Engineer: The target is a bacterial aspartyl protease: MKMGRTTEKVKIANFGDQLKAAEGIIKHSDIRTAEVEAIVDTGATYLCLPPEVIQRLGLVFHTEVVVATANGYVTRRLYLGAKAEIQGRSTLVTVMENDLKTPPLIGYILLEELDFVVDAKTKKIIPNPVHEGKWVADLY

The starting design is a 63-residue minibinder: DDDDDDEMARYRFTVRNRRTGRVYPFRVRRTGRQIRALAKRLREQFDDQFISISMERIDGQQQ

Computed backbone of the complex, before any changes:
């Protein structure tokens, strides 16, 4: 039994490539994708990925932000155009670039948008039981 | 009008493929500035004849 750590498989795709493939402009096999094991970190805002993964995905630079770290303030780049999937639920996400030494992180915005919570007993993310397993998008 | 650009709100962000009719709906929490930037970047990747994008603010609605 593992205690105090939550990880989750995240499938990420370039959403623009998905649209191009649907139009027949590129093959489905040409859609830029990545699959990572990410640490669930509700103290983080965004999905955080290392630069190599962001470059492989071909994500579009948006802006820079200054963030506080344990070692002071640093500048991090934000990217748009990613579609992230966890446990069959997917949404468009903003991605923050981390350094090469930091593992991928799942921040709280992605969890909220996919309507997941951290289960206190297993420490895994699960569909929000308040909604009886229905995703919030189906309720609107 | 411009005050909405800096306010976090919930949006229904929808991308429609004009050729196939396929719809990609998302519900996201973003500022108006952020959601319009996303739409602009997607439109720059495609000719307007291939996709349409709609954005509807949905927090504060009566239903």
């Amino acid at each position: 039994m593992k205690m105090g750590r939550t990880t989750e498989k995240v499938k990420i795709a370039n959403f623009g490539d998905q649209l191009k493939a649907a139009e027949g402009i590129i093959k489905h096999s040409d859609i830029r994708t990545a699959e990572v094991e990410a640490i669930v970190d509700t103290g983080a805002t965004y999905l955080c990925l290392p630069p190599e993964v962001i470059q492989r995905l071909g994500l579009v630079f948006h802006t820079e932000v200054v963030v506080a770290t344990a070692n002071g303030y640093v500048t991090r780049r934000l990217y748009l155009g990613a579609k992230a999937e966890i446990q069959g639920r997917s949404t468009l996400v903003t991605v923050m670039e981390n350094d090469l030494k930091t593992p991928p992180l799942i921040g709280y915005i992605l969890l909220e948008e996919l309507d997941f919570v951290v289960d206190a007993k297993t420490k895994k993310i699960i569909p929000n039981p308040v909604h009886e397993g229905k995703w919030v998008a189906d309720l609107y | 009008d411009d005050d909405d650009d800096d306010e976090m709100a919930r949006y229904r962000f929808t991308v429609r493929n004009r050729r196939t009719g396929r719809v990609y709906p998302f519900r996201v929490r973003r500022t108006g500035r952020q959601i319009r930037a996303l739409a602009k970047r997607l439109r720059e990747q495609f000719d307007d004849q291939f996709i349409s994008i709609s954005m509807e603010r949905i927090d504060g609605q009566q239903q």

What does the site look like?

Analyst: The target offers nonpolar side chains at Phe15, Leu19, Leu80, Leu92 and Val93, hydroxyls at Tyr46 and Thr94, and acids at Glu23, Glu112, Glu113 and Asp138. All structures and binding outcomes here are computed, and none is measured.

Engineer: What does p.Ala37Gly do in the binder's helix?

Analyst: It makes no appreciable predicted difference, so the start remains the working design. Neither version docks convincingly, which leaves no contacts to interpret.

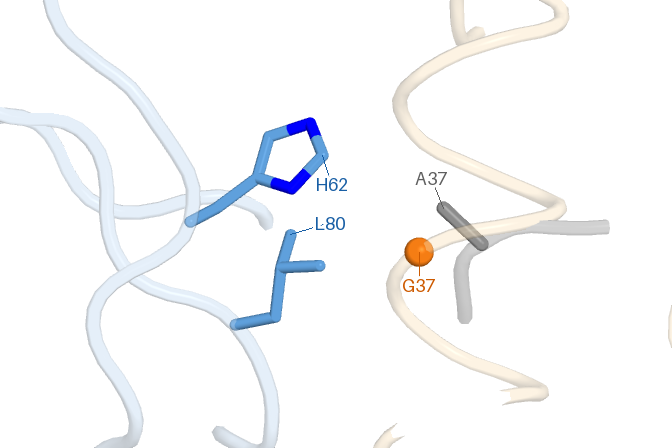
The p.Ala37Gly substitution, with the old residue gray, the new one orange, and target His62 and Leu80 blue. Throughout, dashed lines are the polar contacts of just the one model drawn; a bond that most other predictions lack is treated as absent in the text.

Engineer: And p.Arg29Glu, in the second strand?

Analyst: That is a predicted loss and is dropped. The charge reverses, but placement is too uncertain before and after to explain the result.

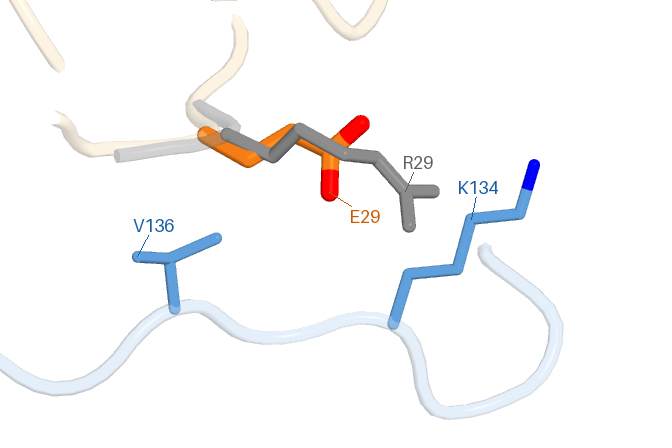
The p.Arg29Glu substitution with target Lys134 and Val136, the old binder overlaid on the new pose.

Engineer: What about p.Arg27Asn, on the same strand?

Analyst: This variant is less likely to bind, by the model, so Arg27 stays. A long cation becomes a short amide, again without a reliable pose to show why that matters.

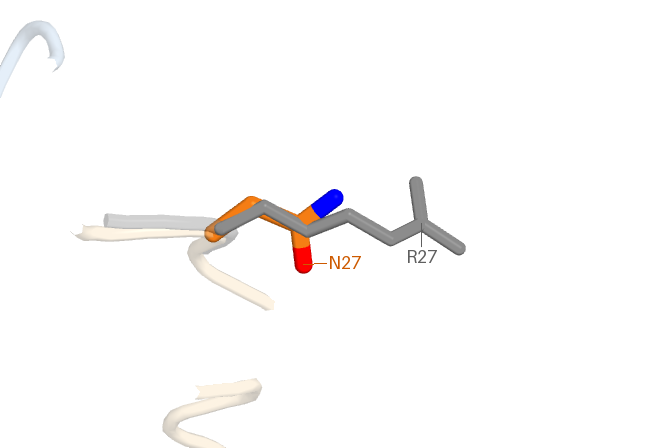
The p.Arg27Asn substitution, the old binder overlaid on the new pose, with no target residue near enough to draw.

Engineer: How does p.Arg30Glu fare, further along that strand?

Analyst: It brings a large predicted gain and becomes the working design. The binder now has a defined pose, in which Glu30 hydrogen-bonds to the backbone and side chain of target Thr94. Glutamate can accept hydrogen bonds where arginine donates them, although simply removing an ill-fitting arginine may also help.

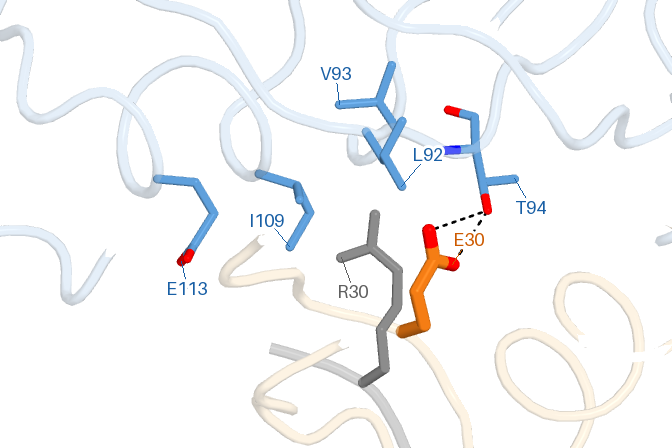
The p.Arg30Glu substitution with target Leu92, Val93 and Thr94.

Engineer: What happens with p.Gln34Phe in the helix?

Analyst: It is predicted to be very harmful and is not kept. Binder Gln34 hydrogen-bonds to target Tyr46, whereas phenylalanine lies against target His62, Leu80 and Thr94. Elsewhere, binder Phe26 and Arg41 gain packing, but binder Phe13 leaves target Leu92. The added nonpolar contact apparently cannot make up for the missing hydrogen bond and the altered fit.

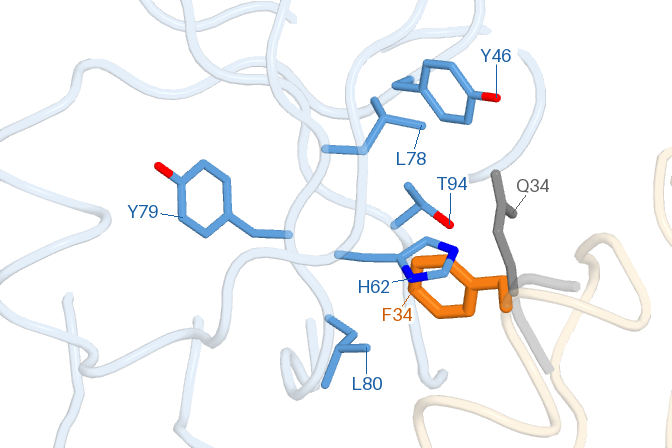
The p.Gln34Phe substitution with target Tyr46, His62, Leu80 and Thr94.

Engineer: And p.Phe46Glu, later in the helix?

Analyst: A large predicted loss, so Phe46 stays. Its ring covers target Leu19, Lys20 and Ile25, while glutamate reaches only Lys20 and is probably a poor partner for that greasy patch. Binder Met8 and Gln34 also lose target Tyr46, and binder Arg27 loses its salt bridge to target Glu113.

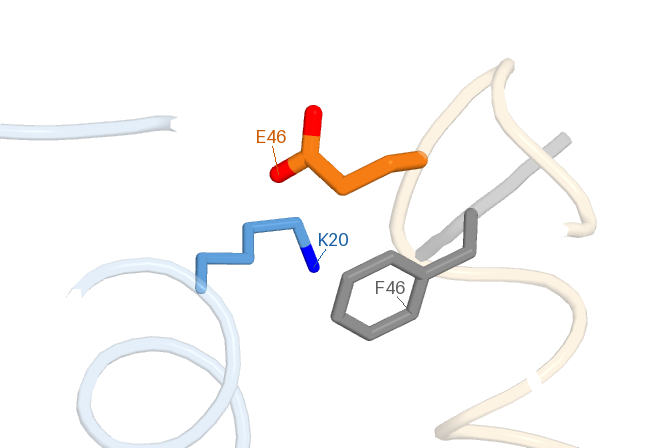
The p.Phe46Glu substitution with target Lys20, the old binder overlaid on the new pose.

Engineer: What does p.Arg29Asp do?

Analyst: The model makes this variant far less likely to bind, and it is discarded. Binder Arg29 stretches along target Ile109 and Glu113 and forms a salt bridge with Glu112. Aspartate makes a backbone hydrogen bond to Glu113 but puts its negative charge beside that acid, so repulsion probably replaces attraction. Binder Arg10 also loses Glu113, and binder Met8 loses target Tyr46.

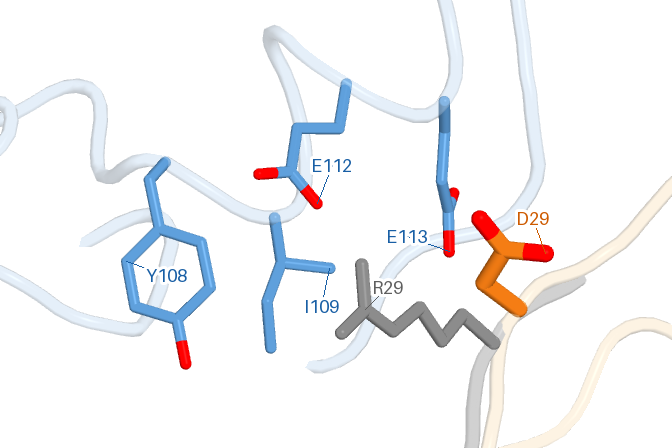
The p.Arg29Asp substitution with target Ile109, Glu112 and Glu113.

Engineer: How about p.Glu30Met?

Analyst: It is predicted to be helpful, and the working design now carries Met30. The hydrogen bonds to target Thr94 give way to packing against target Leu92 and Val93, suggesting that a flexible nonpolar chain suits this spot better than a carboxylate, which is costly to strip of water. Binder Gln34 also picks up target Leu80, though binder Arg27 gives up its salt bridge to target Glu113.

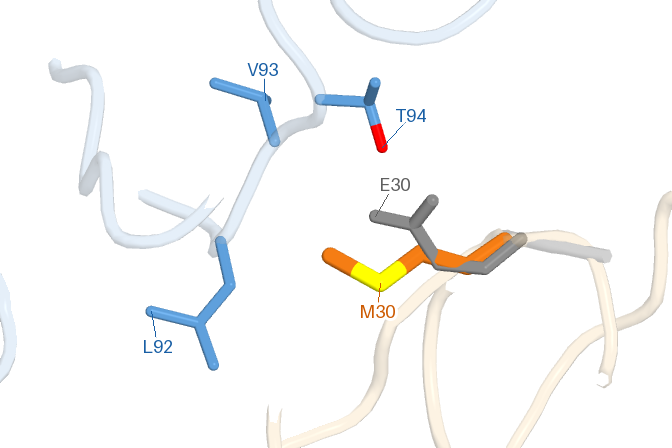
The p.Glu30Met substitution with target Leu92, Val93 and Thr94.

Engineer: What comes of p.Val28Tyr, in the same strand?

Analyst: A large predicted loss rules it out. Either residue touches target Leu92, but with tyrosine, binder Phe13 loses Leu92 and binder Met30 loses both Leu92 and Val93. The bulky ring seems to crowd its neighbours off the patch.

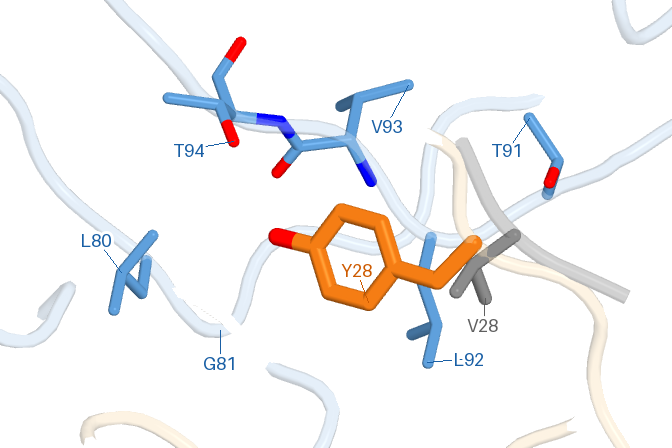
The p.Val28Tyr substitution with target Leu80, Leu92 and Val93.

Engineer: And p.Gln34Glu?

Analyst: It is predicted to be harmless but no improvement, so Gln34 remains. Glutamate has nearly the same shape and keeps the hydrogen bonds to target Tyr46 and Thr94, though not the contact with Leu80. Target Glu113 regains binder Arg27 and loses packing from binder Arg10. Set beside phenylalanine, this suggests that shape and hydrogen bonding matter more here than charge.

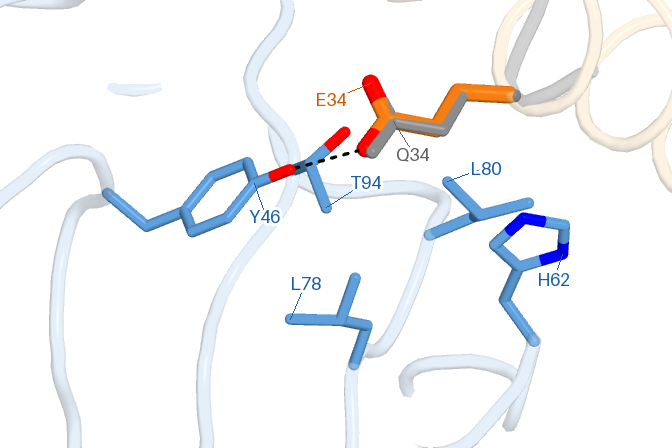
The p.Gln34Glu substitution with target Tyr46, Leu80 and Thr94.

Engineer: What about p.Val28Gly?

Analyst: Predicted binding is about level, and the working design keeps valine. Glycine only grazes target Thr91 and Leu92, but binder Arg27 gains a backbone-to-backbone hydrogen bond with Leu92, and binder Phe13 and Phe26 reach target Phe15 and Leu19, respectively. These may offset the loss of valine's packing on Leu92.

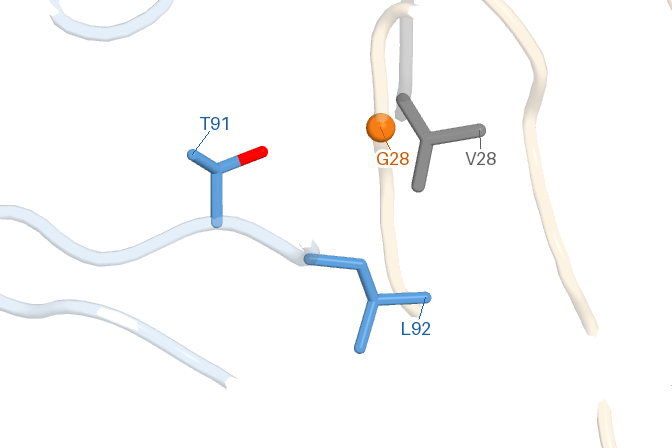
The p.Val28Gly substitution with target Thr91 and Leu92.

Engineer: How does p.Arg27Glu turn out?

Analyst: The substitution is predicted to be harmful and is left behind. The backbone hydrogen bond to target Thr91 survives, but arginine's bonds to the backbone of target Val136 and Ala137 disappear. Glutamate also sits close to target Asp138, where like charges plausibly repel.

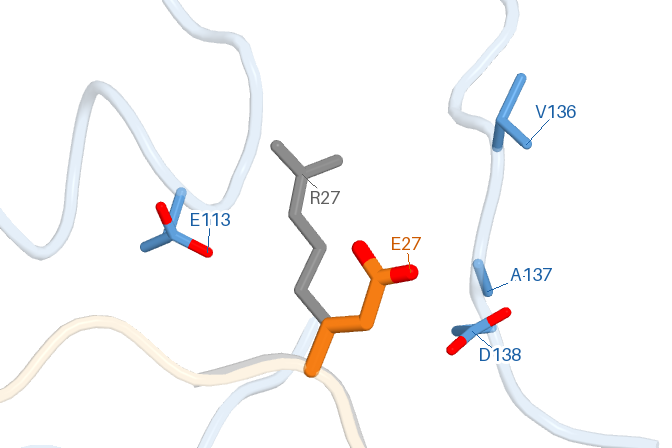
The p.Arg27Glu substitution with target Val136, Ala137 and Asp138.

Engineer: Back in the helix, what does p.Ala37Asp do?

Analyst: This variant is about as likely to bind, by the model, and is not adopted. Alanine hardly reaches target His62 and Leu80, while aspartate rests against both and hydrogen-bonds to His62. Binder Arg41 gains a hydrogen bond to the target backbone, but binder Arg22 and Arg27 lose such bonds, so the changes may cancel.

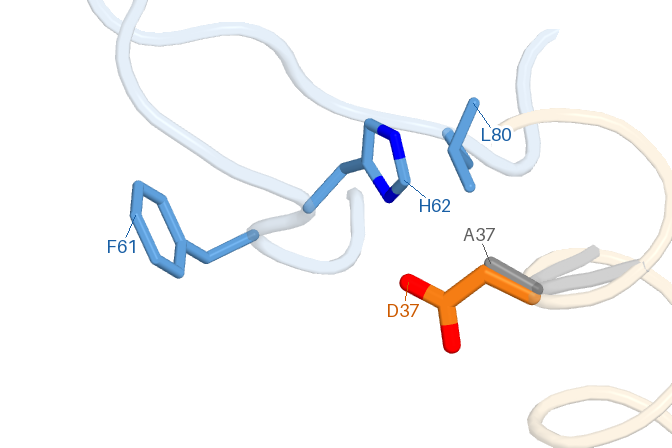
The p.Ala37Asp substitution with target Phe61, His62 and Leu80.

Engineer: And p.Tyr24Leu, in the second strand?

Analyst: It is predicted to be neutral, so Tyr24 stays. Tyrosine lies over target Leu19, Ala22 and Glu23 and hydrogen-bonds to Glu23, whereas leucine merely brushes Leu19. Binder Leu42 now meets Leu19, but the contacts do not fully explain why so little changes.

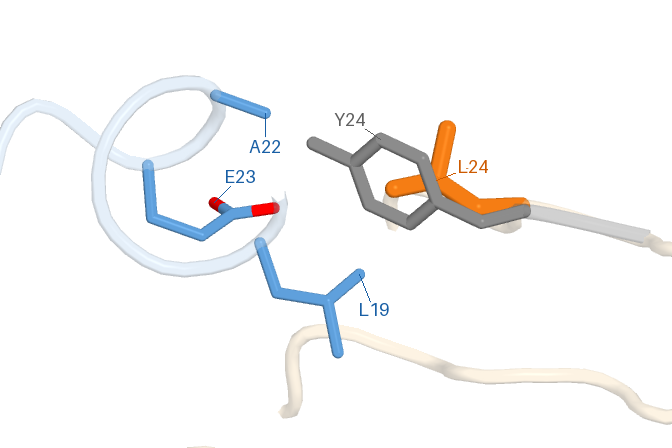
The p.Tyr24Leu substitution with target Leu19, Ala22 and Glu23.

Engineer: What happens with p.Arg27Trp?

Analyst: Neither a gain nor a loss is predicted, and arginine is retained. Tryptophan keeps only the backbone hydrogen bond to target Thr91, while the backbone of binder Gln45 gains a bond to target Lys20. Arginine's contacts with target Val136 through Asp138 thus look dispensable, which points to charge as glutamate's problem. The loss with asparagine, in the poorly docked start, remains unexplained.

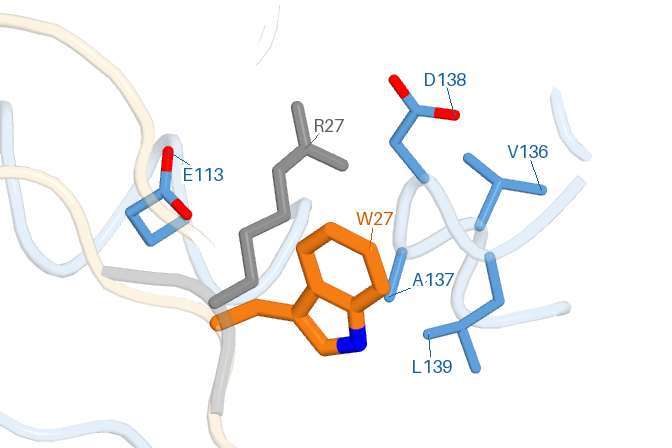
The p.Arg27Trp substitution with target Val136, Ala137 and Asp138.

Engineer: What about p.Phe13Thr, in the first strand?

Analyst: That gives a predicted loss, so Phe13 stays. Its ring reaches target Leu92, while the short, polar threonine makes no lasting contact with the target, probably leaving that leucine less well covered. Binder Arg27 also loses its bond to the backbone of target Val136.

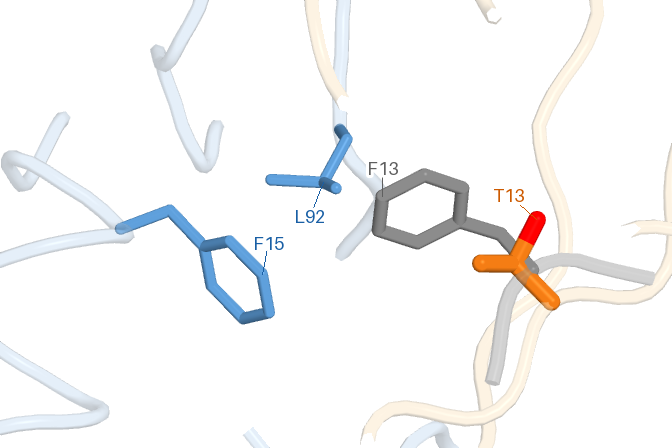
The p.Phe13Thr substitution with target Phe15 and Leu92.

Engineer: Which design comes out best overall?

Analyst: The Met30 variant, whose net change is p.Arg30Met. The model finds it far more likely to bind than the start and is confident of its interface. Its sequence is: DDDDDDEMARYRFTVRNRRTGRVYPFRVRMTGRQIRALAKRLREQFDDQFISISMERIDGQQQ

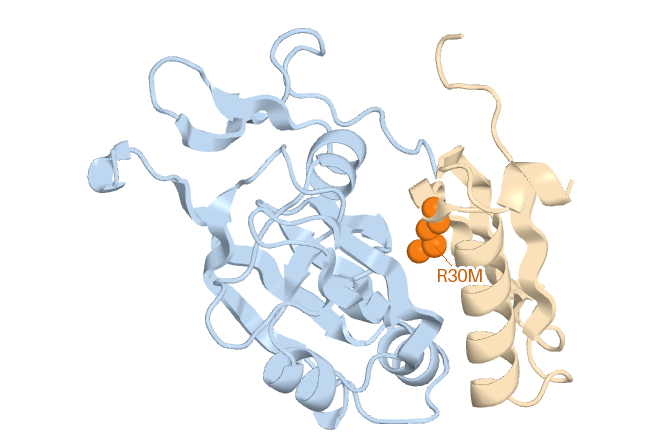
The final complex, with the target pale blue, the binder pale orange and the p.Arg30Met side chain as orange spheres.

Engineer: So what does this target want from a binder?

Analyst: The predictions favor nonpolar cover for target Leu92 and Val93, from binder Met30 and Phe13, and for target Leu19 and Ile25, from binder Phe46. They favor arginine at binder position 29, beside target Glu112 and Glu113, and a hydrogen-bonding glutamine or glutamate at 34, facing target Tyr46 and Thr94. Binder positions 24 and 37 appear tolerant, as does 28 toward a smaller residue. They disfavor arginine at binder position 30, acids at 27, 29 and 46, bulky rings at 28 and 34, and a small polar residue at 13.